The target is a TonB-dependent receptor from Pseudomonadota.

Target sequence: MTVADPDNAGYYIQSGQQRARGLEMDMVWEPSLAFSLLANYAHTDTRDDGTSPGDRVARGPDNSGRIAARYRILSGPAQGLGVGAGVTAVSPRELTLPNTIALPGYAVFDAQASYDVGRFTLGLSLVNLTGRKAWDPSSYMGYPVVAPNQPRSTYVTLKMDLK

Starting minibinder: DKGNSYLILRYWDDDIGIRLTIILDPEGTFTFFIRSKSPELKRDYKRRSPELVKKANEITGEKFRYKIYLAKGPGEYELVEEKNN

Every structure here is predicted, and every change in binding is a computational model's judgment of those structures, not a measurement.

The first variant, F33M, replaces a phenylalanine on the binder's third strand that rests against the target's P6. Predicted binding is essentially unchanged, so the starting design remains the current lead. Methionine reaches the same proline, suggesting that a flexible nonpolar chain can stand in for the ring.

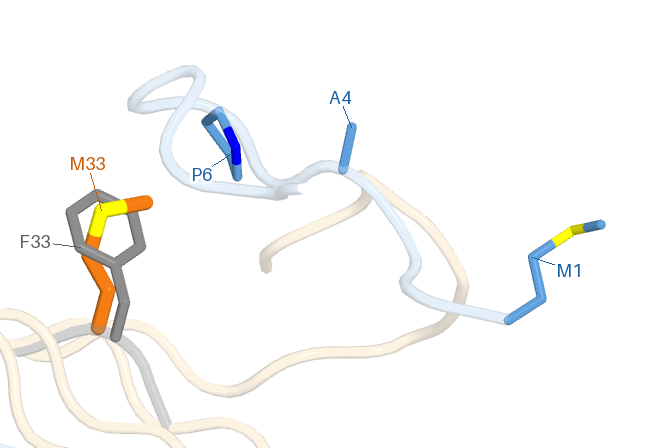
F33M beside target M1, A4 and P6, with the old side chain in gray, the new one in orange and target residues in blue. Dashes in these pictures mark polar contacts in a single prediction; the text goes by what most predictions agree on, which may be fewer bonds.

Next, D15Q and Y77W are tried together. The binder's D15 sits in a loop and grazes target R19, while Y77, on the fifth strand, lies against target P6. The pair ranks about level with the current lead and is not kept. Each new residue makes much the same contact as the old one, and an added hydrogen bond from the binder's G75 backbone to target D7 brings no evident benefit.

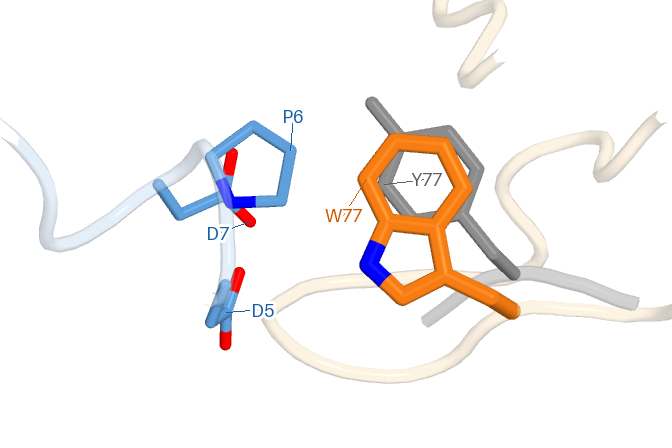
Y77W with target D5, P6 and D7.

T21V swaps a hydroxyl for a methyl group on the second strand, where threonine also touches target P6. The predicted effect is neutral, and threonine stays. Valine has nearly the same shape and keeps the proline contact, which probably explains the tie.

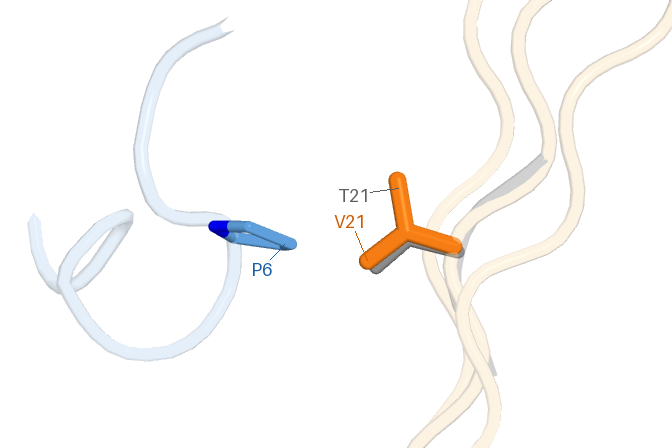
T21V next to target P6.

Y6M alters the binder's first strand, where tyrosine meets target V28 through both a backbone hydrogen bond and side-chain packing. This variant ranks about the same and is set aside. Methionine keeps the hydrogen bond but loses the packing, so the ring's contact with V28 appears to contribute little.

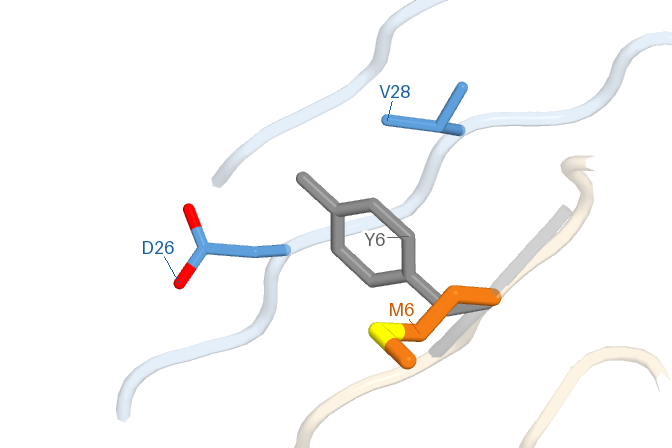
Y6M with target D26 and V28.

One position earlier, S5L replaces a serine that touches target W29 and hydrogen bonds to the backbone of target E30. Predicted binding is stronger, and the variant becomes the current lead. Leucine gives up the serine's hydrogen bond but nestles against both M27 and W29 of the target, and covering these hydrophobic side chains is the likely gain. Its neighbors adjust too: binder N4 now pairs with the E30 backbone and binder L9 reaches target L23, while binder Y6 and L7 lose their packing against target V28 and M25, respectively.

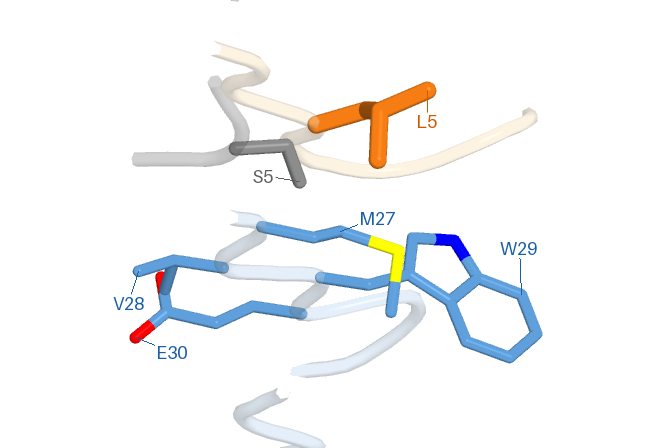
S5L among target M27, V28, W29 and E30.

N4H and I8K both fall on the first strand, where the old residues form backbone hydrogen bonds with target E30 and D26, respectively. The variant ranks higher, and both substitutions join the current lead. The backbone bonds survive, and the new lysine adds a salt bridge to target D7. Binder Y6 also regains its packing against V28, and binder R10 settles against target D7 and Y11. A positive charge near two target aspartates is a plausible explanation, though neither substitution is tested alone.

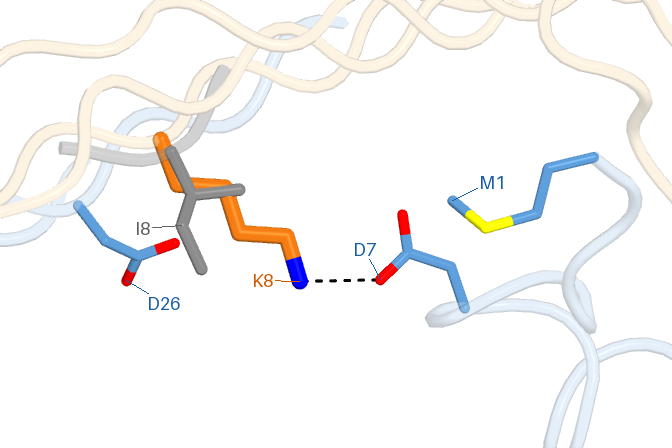
I8K with target M1, D7 and D26.

Another pair, F33H and Y69L, changes the phenylalanine against target P6 and a fourth-strand tyrosine against target V3. By the score it is neither superior nor inferior, and the current lead stands. Neither new side chain holds a steady contact with the target, and binder R10 loses its packing against target Y11 and E24. The contacts do not explain why these losses cost so little.

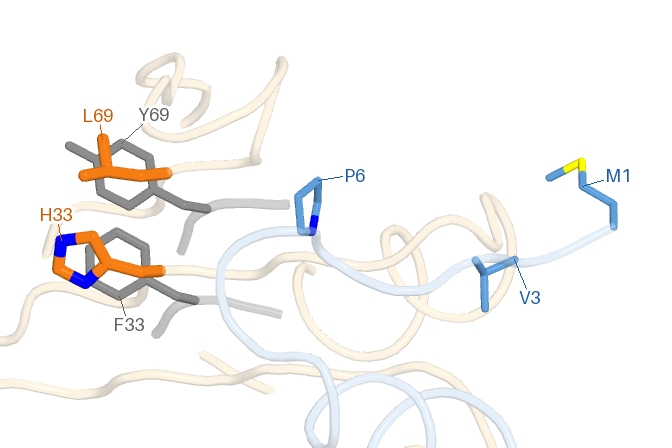
F33H and Y69L with target M1, V3 and P6.

K2L changes a lysine in the binder's N-terminal loop that has no consistent contact with the target. The predicted effect is positive, making this the current lead. Position 2 now forms a backbone hydrogen bond to target W29, although R10 again loses its packing against Y11 and E24. Because the new bond uses the backbone, leucine may act indirectly, by favoring a loop shape that brings the chain within reach.

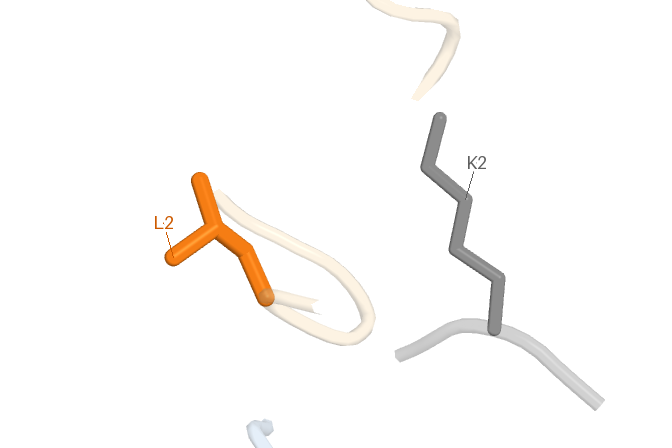
K2L with the old binder overlaid on the new pose and no target residue near enough to draw.

L9F enlarges a first-strand leucine that sits against target L23 and M25. Predicted binding holds steady, so leucine is retained. Phenylalanine touches the same two residues, suggesting that this nonpolar patch has room for a ring but gains nothing from it.

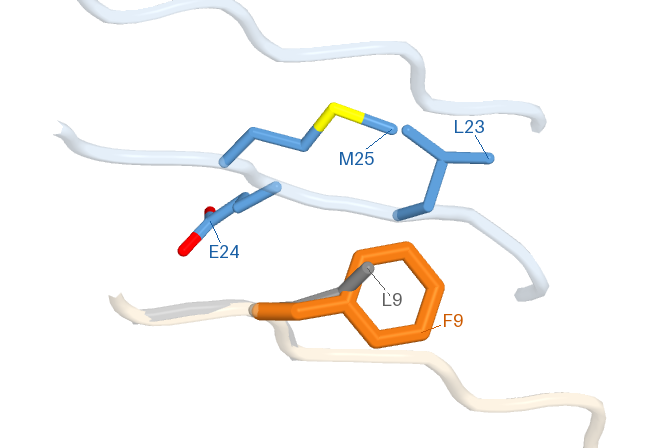
L9F alongside target L23, E24 and M25.

K8D and W12M come together on the same strand. Binder K8 has its salt bridge to target D7 and its backbone bond to D26. Binder W12 spreads across the target from A20 through E24, reaches T44, and pairs with the backbone of G22. Predicted binding is far weaker, and the variant is dropped.

Both positions keep their backbone bonds, but the aspartate loses the salt bridge and puts a negative charge beside target D26, while methionine reproduces none of the tryptophan's packing. The binder shifts, gaining some packing through L7 and R10 but losing the hydrogen bond from L2 to target W29, the backbone pairing of D14 with target A20, and the contact of L9 with target L23. Charge repulsion and the missing ring could both contribute, and their shares cannot be separated.

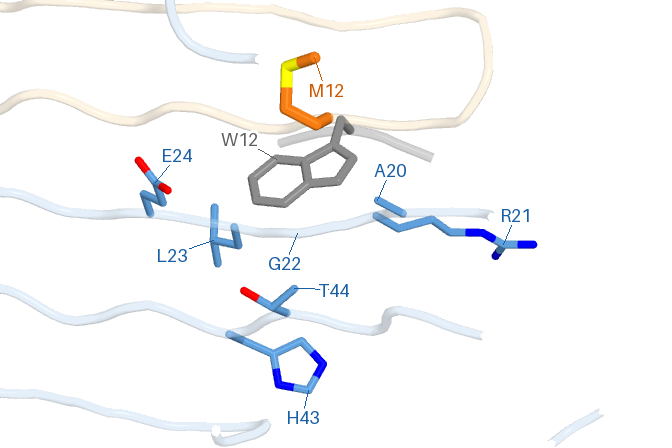
W12M with target A20 through E24, H43 and T44.

P50V replaces a proline in the binder's first helix that makes no lasting contact with the target. The ranking hardly moves, and the substitution is left out. Valine does not engage the target either, as seems reasonable for a position away from the interface.

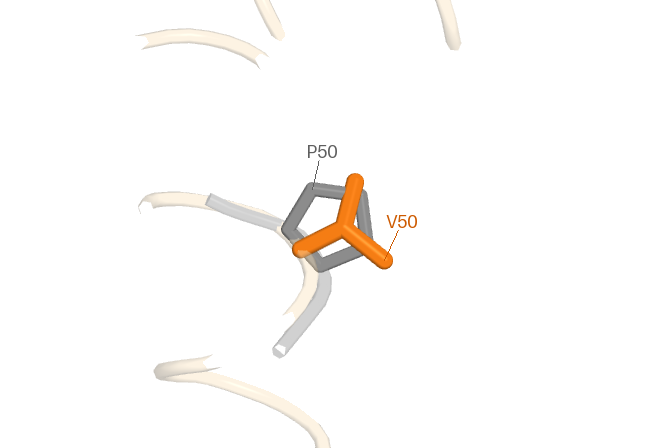
P50V with the old binder superimposed on the new pose and no target residue close enough to show.

On the fifth strand, E78V changes a glutamate that only brushes target M1 and T2. The predicted effect is negligible, so the current lead is unchanged. Valine does pack against T2, and binder R10 regains its packing against target E24, but these additions are apparently too minor to matter.

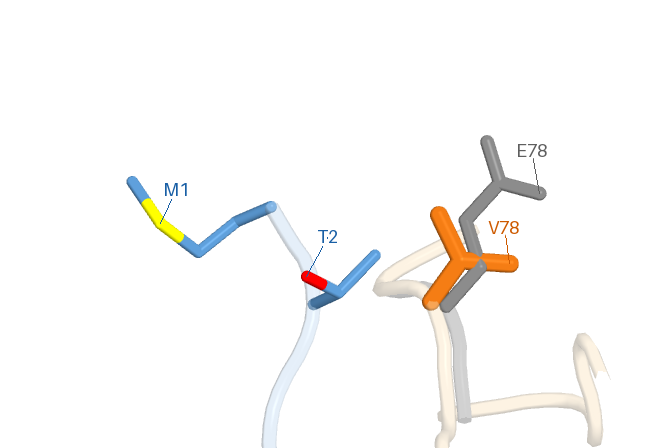
E78V beside target M1 and T2.

F33L returns to the phenylalanine resting on target P6. This variant is inferior by the score and is not carried forward. Leucine makes no steady target contact, whereas methionine earlier kept both the proline contact and the ranking. Losing P6 may be part of the reason, but it cannot be the whole story, since histidine lost it without penalty when paired with Y69L in an earlier lead.

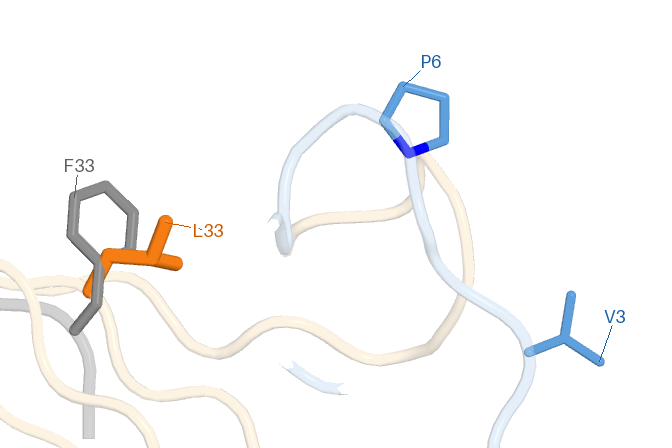
F33L with target V3 and P6.

Y69I and E76N alter binder residues that lean on target V3 and T2, respectively. The variant ties with the current lead, and neither substitution is adopted. Isoleucine preserves the V3 contact while asparagine lets go of T2, hinting that this part of the interface is forgiving.

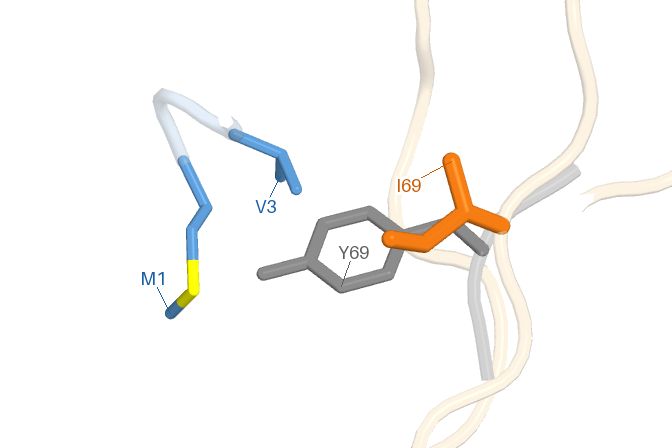
Y69I near target M1 and V3.

L2S and L7H replace two binder leucines, the first hydrogen bonded through its backbone to target W29 and the second packed against target M27. The variant ranks far lower and is discarded. Serine loses the hydrogen bond and only skims target W29 and P31. Histidine still touches M27, but a polar ring probably suits that hydrophobic partner less well. Binder Y6 also loses its packing against V28, and new contacts with target D5 and P6 do not make up the difference. Either substitution, or both, could be responsible.

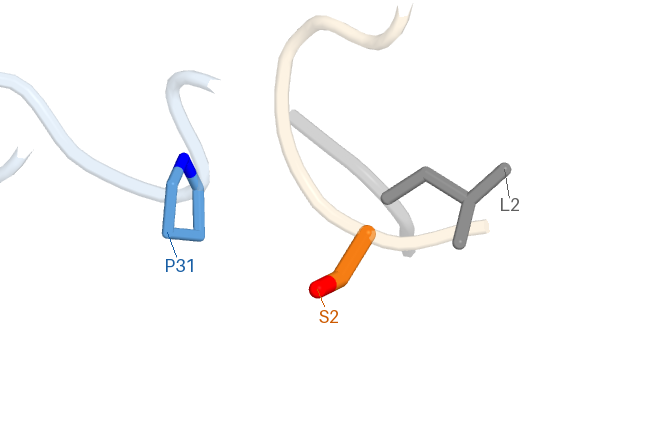
L2S with target P31.

The best design overall carries K2L, N4H, S5L and I8K. It ranks far higher than the start, and its interface is predicted with confidence.

Final sequence: DLGHLYLKLRYWDDDIGIRLTIILDPEGTFTFFIRSKSPELKRDYKRRSPELVKKANEITGEKFRYKIYLAKGPGEYELVEEKNN

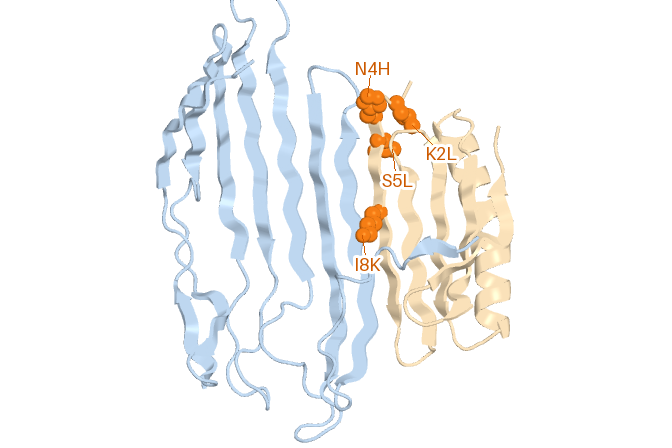
The whole final complex, with the target in pale blue, the binder in pale orange and side chains that differ from the start as orange spheres.

For this target, the predictions favor a binder whose first strand and adjoining loop pair backbone to backbone with target A20 through E30, using positions 4, 6, 8, 10, 12 and 14. A second stretch, at binder positions 75, 77 and 79, pairs with target D5, V3 and M1.

Along the first strand, the favored side chains match their surroundings. Hydrophobic residues at binder positions 5, 7 and 9 cover target L23, M25, M27 and W29, with the clearest evidence for leucine at 5. Positive residues at 8 and 10 meet the acidic target residues D7 and E24, and tryptophan at 12 supplies a broad packing surface. Beyond that strand, leucine is preferred to lysine at binder position 2, and phenylalanine or methionine suits position 33 against target P6. The substitutions tried at binder positions 6, 15, 21, 50, 69 and 76 through 78 make little predicted difference.

The predictions argue against leucine at 33. On the evidence of paired substitutions, they also disfavor an acid at 8 combined with loss of the tryptophan at 12, and polar residues in place of the leucines at 2 and 7.